Q: The target is a uracil-DNA glycosylase-like domain-containing protein from Alphaproteobacteria, with this sequence: MTDRELKKYKEELEKECKKNVPNFCKYASSKNAKILALLQDPGNSGAEDTRTCTVWENNDDTSKNQLKYIKKYKLDKKKEEILFWNFYGSFDLQMKNMKEKENIFWLKQTEKLLDLCPNVKVIIIFGTDAWHGMYYFKLKKKIYIIPSPHPSRRGMLQRDADARLDNAWKSAAKLILD

The starting design is a 75-residue minibinder: DEDEEELDEELMERMKKLFKAMEEAETEEELEAAYEELVELLRNDMPFTEEQFEIAVENLKIFFDWMIDILEKNE

Predicted starting complex, target first:
């Protein structure tokens, strides 16, 4: 059963942006999330195929690259502690045409999501827009922000991308233990 | 009526360029130069409280240390 607060957030987001938004996965928990894994948009996470932000049931390259390190650091034993979502949260966005005004909208939507998740201590930001993470420090609570290459096939072509992805999950796992 | 938060587009462009320079740095000198410039941007140009600035720099230091480790292993 999907978390009721997250379901309400998704439905409100659909009304505000007037576009379809992916579902949170069945393990998603507003109360138990400690890591927010924030990808760029639903197409990069495989969500367009399943209509759901997850790695657990997906068989695409992005999910496989993520699962490798999630399992390495035993985070797959605590699925409800990882919340998968996207910074650009709706389907049918043209990412190359995003304006700064639209970025402000999506930043505010991420702030609302974080307000629902009082136990999030770490955000991993995947992709070229990692600078958005630095802006979140103005959100009045201590959250660590970790940049990573995007785990898609294209993102993993970046220099040292695999080691950087490994380090991102390693650090996130360490930070939620403290 | 209180002032609304505004994103300074030029500041955000500078920040994005510096973060990309850290990601693309091929030497420790390039990485350090980009890192130091980004710390100064955070110190001087962001409307942070002291606590917000400390957290931002700590996060950036974590990333910097990872990139240093990667560059040292590739040498």
């Amino acid at each position: 059963m999907t978390d009721r607060e997250l379901k309400k957030y998704k439905e409100e987001l659909e009304k505000e942006c007037k576009k379809n938004v992916p579902n949170f996965c069945k393990y998603a928990s507003s109360k138990n999330a400690k890591i927010l894994a924030l990808l760029q948009d639903p197409g990069n996470s495989g969500a367009e195929d399943t209509r759901t932000c997850t790695v657990w049931e997906n068989n695409d390259d992005t999910s496989k690259n993520q699962l490798k390190y999630i399992k390495k650091y035993k985070l797959d034993k605590k699925k409800e502690e990882i919340l998968f979502w996207n910074f650009y949260g709706s389907f049918d966005l043209q990412m190359k045409n995003m304006k700064e005004k639209e970025n402000i909208f999506w930043l505010k939507q991420t702030e609302k999501l974080l307000d629902l998740c009082p136990n999030v201590k770490v955000i991993i930001i995947f992709g070229t827009d990692a600078w958005h993470g630095m802006y979140y420090f103005k959100l009045k609570k201590k959250i660590y922000i970790i940049p990573s290459p995007h785990p898609s096939r294209r993102g993993m072509l970046q220099r040292d991308a695999d080691a950087r992805l490994d380090n991102a999950w390693k650090s996130a796992a360490k930070l939620i233990l403290d | 009526d209180e002032d609304e938060e505004e994103l300074d587009e030029e500041l955000m462009e500078r920040m994005k360029k510096l973060f990309k320079a850290m990601e693309e740095a091929e030497t420790e000198e390039e990485l350090e130069a980009a890192y130091e410039e980004l710390v100064e941007l955070l110190r001087n140009d962001m409307p942070f409280t002291e606590e917000q600035f400390e957290i931002a720099v700590e996060n950036l230091k974590i990333f910097f240390d990872w990139m240093i480790d990667i560059l040292e292993k590739n040498e």

Where do they meet?

A: The binder's third helix lies across target F137 and the Y144 to P147 strand, reaching the helix that bears R164 and S171. Binder helices 1 and 2 meet target M134, and the N-terminal loop lies by target I104. All structures and binding effects here are computed estimates that would need confirming by experiment. Each variant is compared with the reference, the best design so far.

Q: Gain, loss or no change from L42->Y, M46->Y and A56->E?

A: A predicted loss. In the reference, binder L42 in helix 2 rests on target M134, loop residue M46 grazes target Y135, and A56 in helix 3 meets target F137. The variant cannot be placed reliably, so crowding by the tyrosines, or a charge against a nonpolar ring, is only a possible cause.

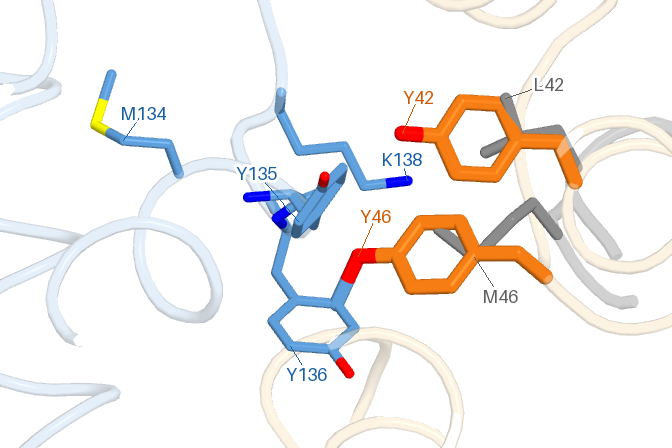
Binder M46->Y and L42->Y near target M134, Y135, Y136 and K138, with old side chains gray, new ones orange and target residues blue. Throughout, dashed lines are the polar contacts of just the one model drawn; the text goes by what most predictions agree on, which may be fewer bonds.

Q: How does a variant with E58->P and I62->K bind compared with the reference?

A: More weakly, by prediction. Both original helix 3 residues lean on target Y144, and E58 hydrogen-bonds to it. The new contacts are uncertain, but proline may distort the helix, while lysine puts a charge where a hydrophobic contact was.

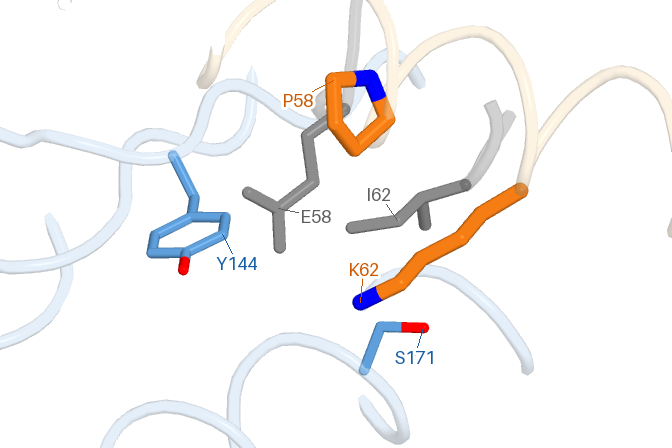
Binder E58->P and I62->K with target Y144 and S171.

Q: What's the verdict on K16->W, F19->I and Q52->M?

A: Unfavourable, with weaker binding expected. In helix 1, binder K16 forms a salt bridge with target D129 and lies against W131, while binder F19 brushes target A130. Q52 in helix 3 meets target F137. Tryptophan cannot keep that salt bridge, which may matter, though no dependable arrangement emerges for the variant.

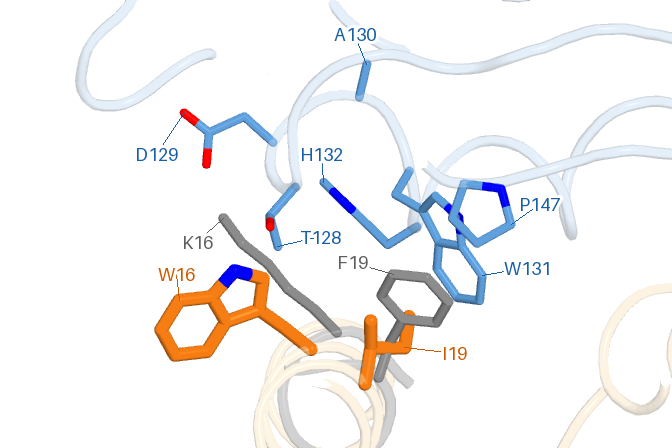
Binder K16->W and F19->I with target D129, A130 and W131.

Q: True or false: a variant with L42->F, E58->D and I70->E would outperform the reference.

A: False, it is predicted to underperform, and its placement is unresolved. Binder I70 in helix 3 originally sits against target D160 and R164, so a glutamate might be repelled by D160. The shorter aspartate may miss target Y144, and phenylalanine may crowd target M134.

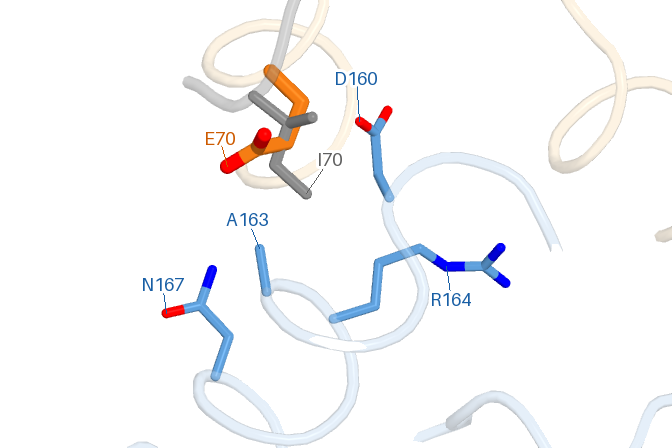
Binder I70->E with target D160, A163, R164 and N167.

Q: Gain, loss or no change from L7->M, N59->L and F63->Y?

A: A computed loss. In the reference, binder loop residue L7 touches target I104 and Y135, and F63 in helix 3 covers target P147. Binder N59 nestles among target F137, Y144 and I145, hydrogen-bonding to the I145 backbone. A leucine side chain cannot make such a bond, a plausible cost, although the variant's own contacts are unclear.

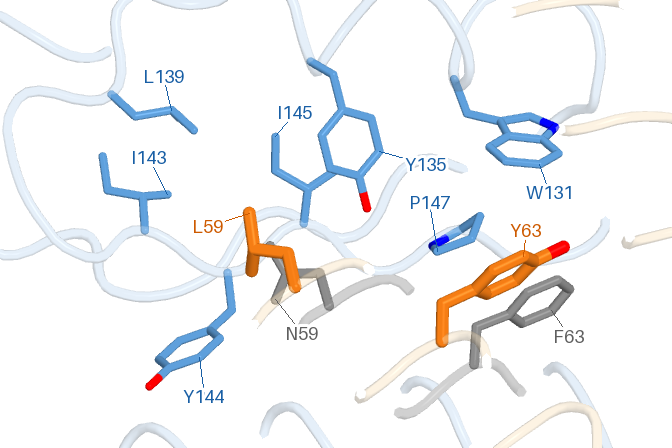
Binder N59->L and F63->Y with target Y144, I145 and P147.

Q: Describe how the variant with E9->R, M46->L and A56->L binds.

A: About as the reference does, in the predictions, so the starting design stays. Binder R9 in helix 1 turns a contact between acids into a salt bridge with target E100. Binder L46 reaches target Y136, and position 56 shifts from target F137 to Y135. Losses elsewhere, including binder W66's hydrogen bond to target S171, may offset these additions.

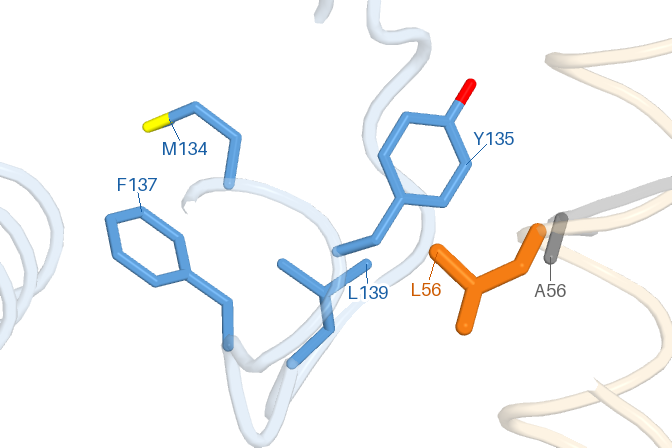
Binder A56->L with target M134, Y135, F137 and L139.

Q: What's the verdict on F48->L and N59->S?

A: Favourable: predicted binding improves greatly, and this variant becomes the reference. Binder loop residue L48 keeps the contact with target F137 and adds K138, which binder P47 now touches too. Binder S59 gives up target Y144 but retains F137 and the hydrogen bond to the I145 backbone. Smaller side chains may let the surfaces settle together while preserving that bond, but neither mutation can be credited alone.

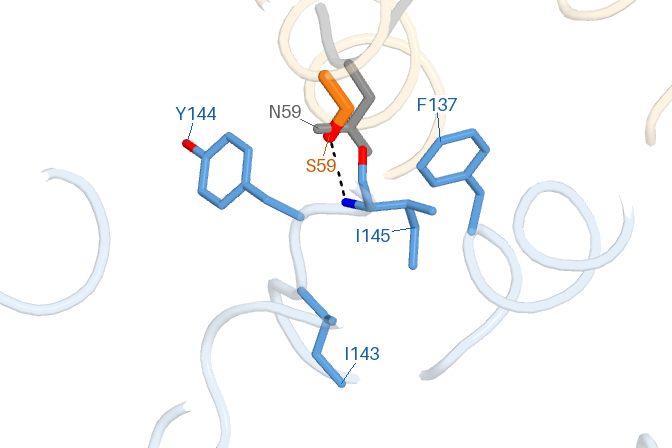
Binder N59->S with target F137, I143, Y144 and I145.

Q: True or false: adding L7->I and F19->Y would beat this reference.

A: False, the two are expected to tie, so neither mutation is kept. Binder I7 holds on to target Y135 and adds I104. Binder Y19 lies against target W131 and P147 just as phenylalanine does, suggesting that its hydroxyl adds little.

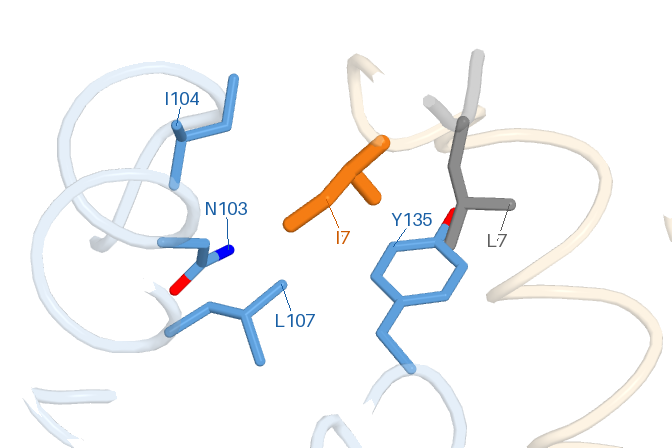
Binder L7->I with target N103, I104, L107 and Y135.

Q: Gain, loss or no change from E4->Y, M15->L and W66->M?

A: No real change is predicted, and the reference stays. In the binder's N-terminal loop, E4 only skims target K108, whereas Y4 settles on target I104, L107 and K108. However, binder position 15 in helix 1 loses target M134, and M66 in helix 3 lacks tryptophan's hydrogen bond to target S171. Gains and losses may cancel.

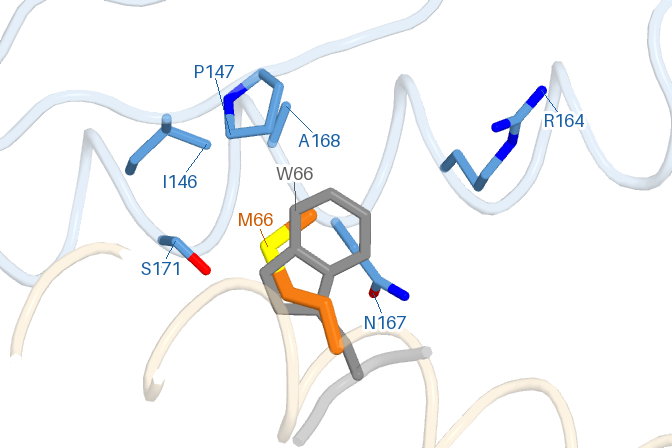
Binder W66->M with target I146, N167, A168 and S171.

Q: How does the variant with M15->I and I55->Y compare?

A: Its modelled binding roughly matches the reference, which stands. Binder I15 preserves the hydrophobic contact with target M134. In helix 3, position 55 moves from target K142 and Y144 to K141 and K142, so the larger ring seems mainly to exchange one neighbour for another.

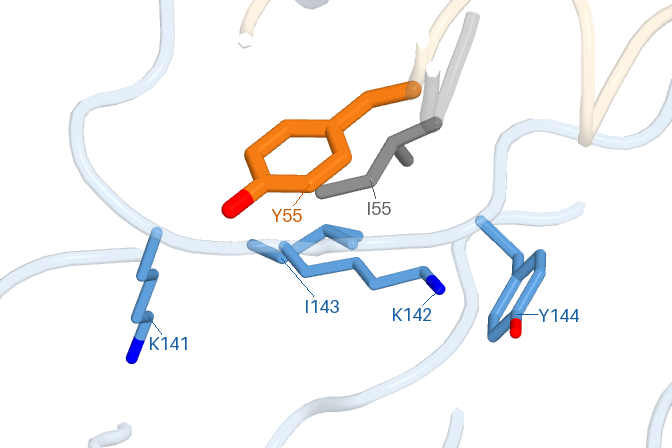
Binder I55->Y with target K141, K142, I143 and Y144.

Q: What's the verdict on E6->N and L42->P?

A: Unfavourable, with weaker predicted binding. Binder loop position 6 has no lasting contact with the target in either form. P42 loses leucine's contact with target M134 and, lacking a backbone amide hydrogen, may disrupt helix 2. That makes proline the likelier cause, though it is not isolated.

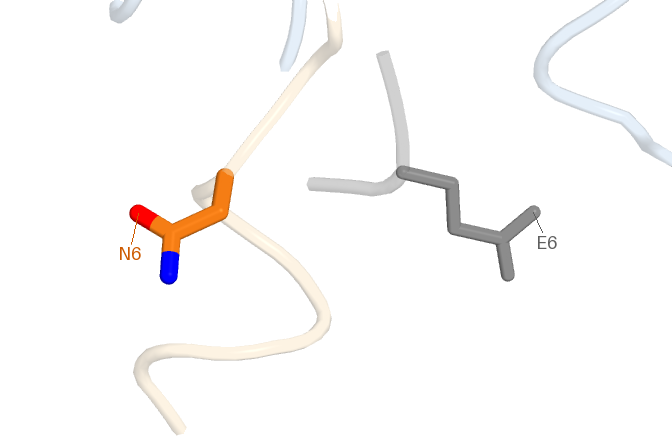
Binder E6->N, with the old binder overlaid on the new pose and no target residue close enough to draw.

Q: True or false: E5->G, E6->D and S59->K together would outperform the reference.

A: False, the variant is predicted to bind far more weakly, with no trustworthy placement. Binder S59 fits against target F137 and I145, where a long, charged lysine may not be accommodated. Glycine also removes the binder E5 side chain, which rests on target I104, and may loosen the loop. Position 6 has no stable contact to lose.

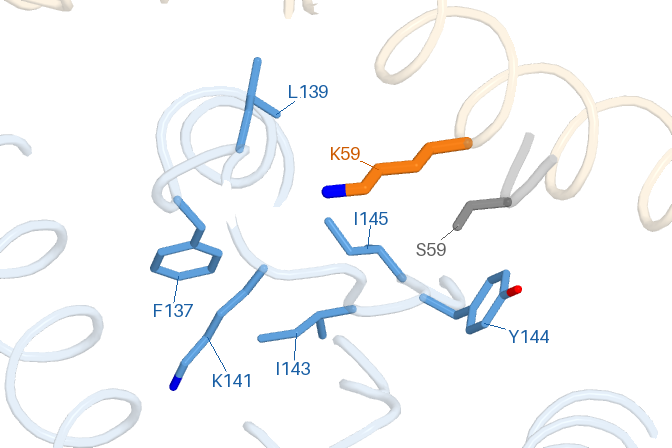
Binder S59->K with target F137, L139, Y144 and I145.

Q: Gain, loss or no change from E4->Y, E6->F and L38->K?

A: A predicted gain, and all three mutations enter the reference. Binder Y4 goes beyond glutamate's glancing contact to spread over target I104, L107, K108, F137 and K138, and hydrogen-bonds to target E111. Previously unengaged, binder position 6 now meets target F137 and K138. Position 38 in helix 2 remains off the interface. The two rings may anchor the loop together, but Y4 also appears in an earlier tie, so it is no guarantee of a gain.

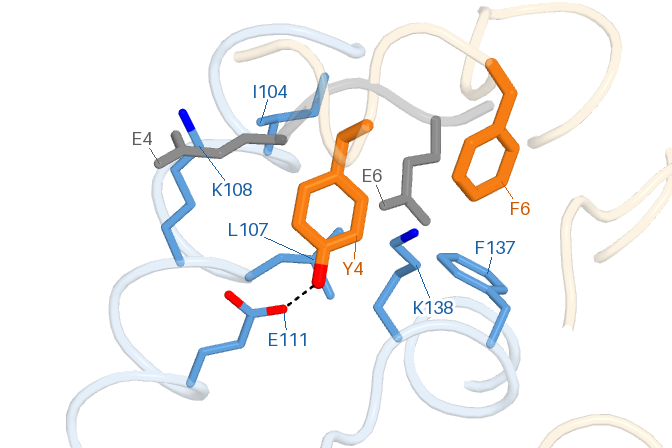
Binder E4->Y and E6->F with target I104, L107, K108, E111, F137 and K138.

Q: Describe how a variant with E23->S and L48->I binds.

A: More weakly than the reference, as computed. Binder E23 in helix 1 lies against target R164 and forms a salt bridge with it, whereas serine keeps only the backbone hydrogen bond to target R159. Binder I48 still touches target F137. The lost charge pair is the more visible explanation, although isoleucine's different branching could contribute.

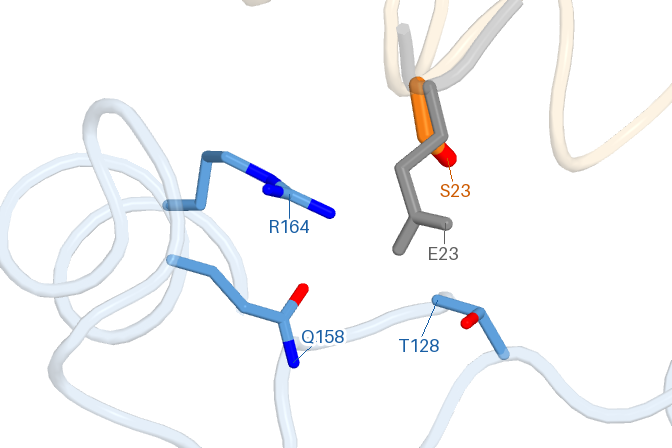
Binder E23->S with target T128, Q158 and R164.

Q: What's the verdict on E24->D, E51->K and I55->Q?

A: Neutral. Predicted binding is essentially unchanged, so none is retained. Binder position 24 in helix 1 bonds to target R159 through its backbone either way, and position 51 in helix 3 stays unengaged. Binder Q55 keeps target K142 and adds hydrogen bonds to the backbones of K141 and I143, which perhaps only repay the cost of shedding water.

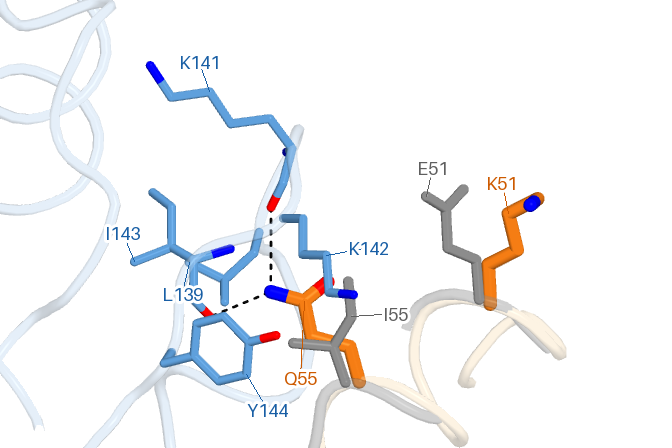
Binder I55->Q and E51->K with target K141, K142 and I143.

Q: True or false: a variant with A25->I, Q52->Y and F63->Y would outperform the reference.

A: False, it is expected to fall far short. Binder Q52 hydrogen-bonds to the backbone of target L139, while Y52 bonds to that of target K140 and stretches along K138 to K142. Binder loop residue I25 keeps its backbone bond to target R159. Binder Y63 stays on target P147, but binder F19 leaves it for target W131. These contacts do not readily explain so large a loss.

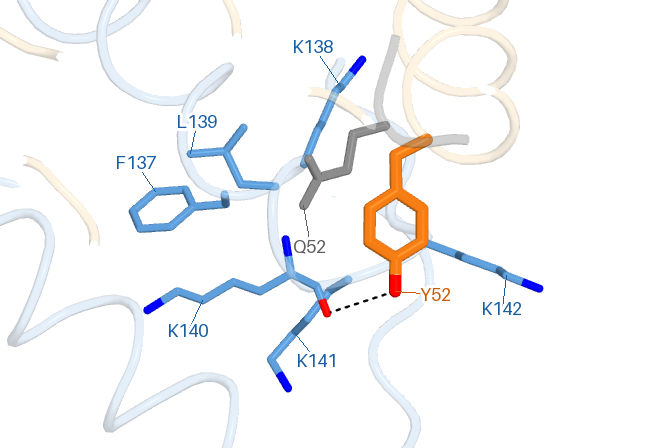
Binder Q52->Y with target F137 through K142.

Q: Gain, loss or no change from L7->I and E9->P?

A: A modelled loss. Binder I7 trades leucine's faint contacts for packing and a backbone hydrogen bond with target Y136. But P9 loses the backbone bond to target E100, and binder M12 also leaves E100. Since L7->I features in an earlier tie, proline disturbing helix 1 is the likelier cause, even though it removes a close pairing of negative charges.

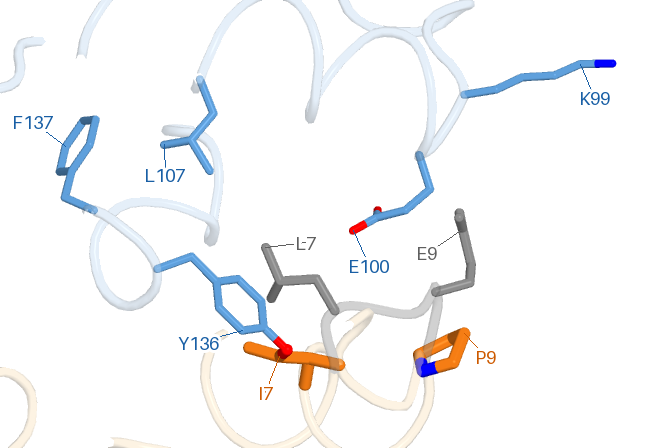
Binder L7->I and E9->P with target E100, Y136 and F137.

Q: Which design comes out best overall?

A: The one carrying E4->Y, E6->F, L38->K, F48->L and N59->S. Its interface is confidently modelled, and it is predicted to bind far better than the start.

Its sequence is: DEDYEFLDEELMERMKKLFKAMEEAETEEELEAAYEEKVELLRNDMPLTEEQFEIAVESLKIFFDWMIDILEKNE

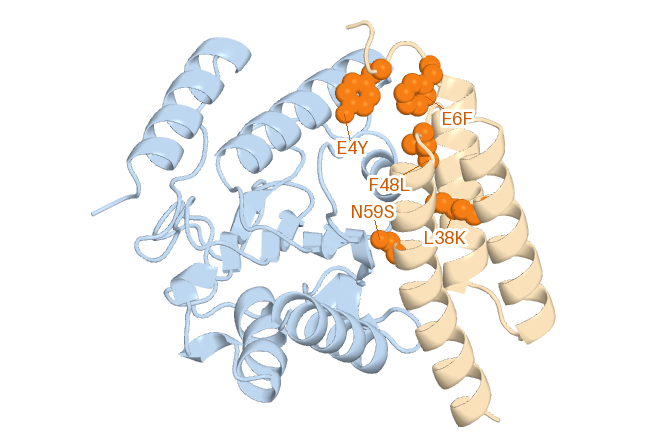
The final complex, with the target pale blue, the binder pale orange and side chains that differ from the start as orange spheres.

Q: What does this target want from a binder?

A: The predictions favour a helix fitted closely along the target's Y144 to P147 strand. A small polar residue at binder position 59 bonds to the target I145 backbone, flanked by binder E58 on target Y144 and by hydrophobic I62, F63 and W66, the last also bonding to target S171. Around target F137 they favour leucine at binder position 48 and aromatic rings at 4 and 6, with tyrosine's hydroxyl available to target E111. An acid at binder position 23 complements target R164.

They disfavour variants with proline at binder helix positions 9, 42 or 58, leucine or lysine at 59, or tyrosine at 63, as well as those replacing Q52 with methionine or tyrosine. Because the mutations come in groups, these preferences are inferences. Extra contacts alone, as at binder positions 52 and 55, do not ensure stronger predicted binding.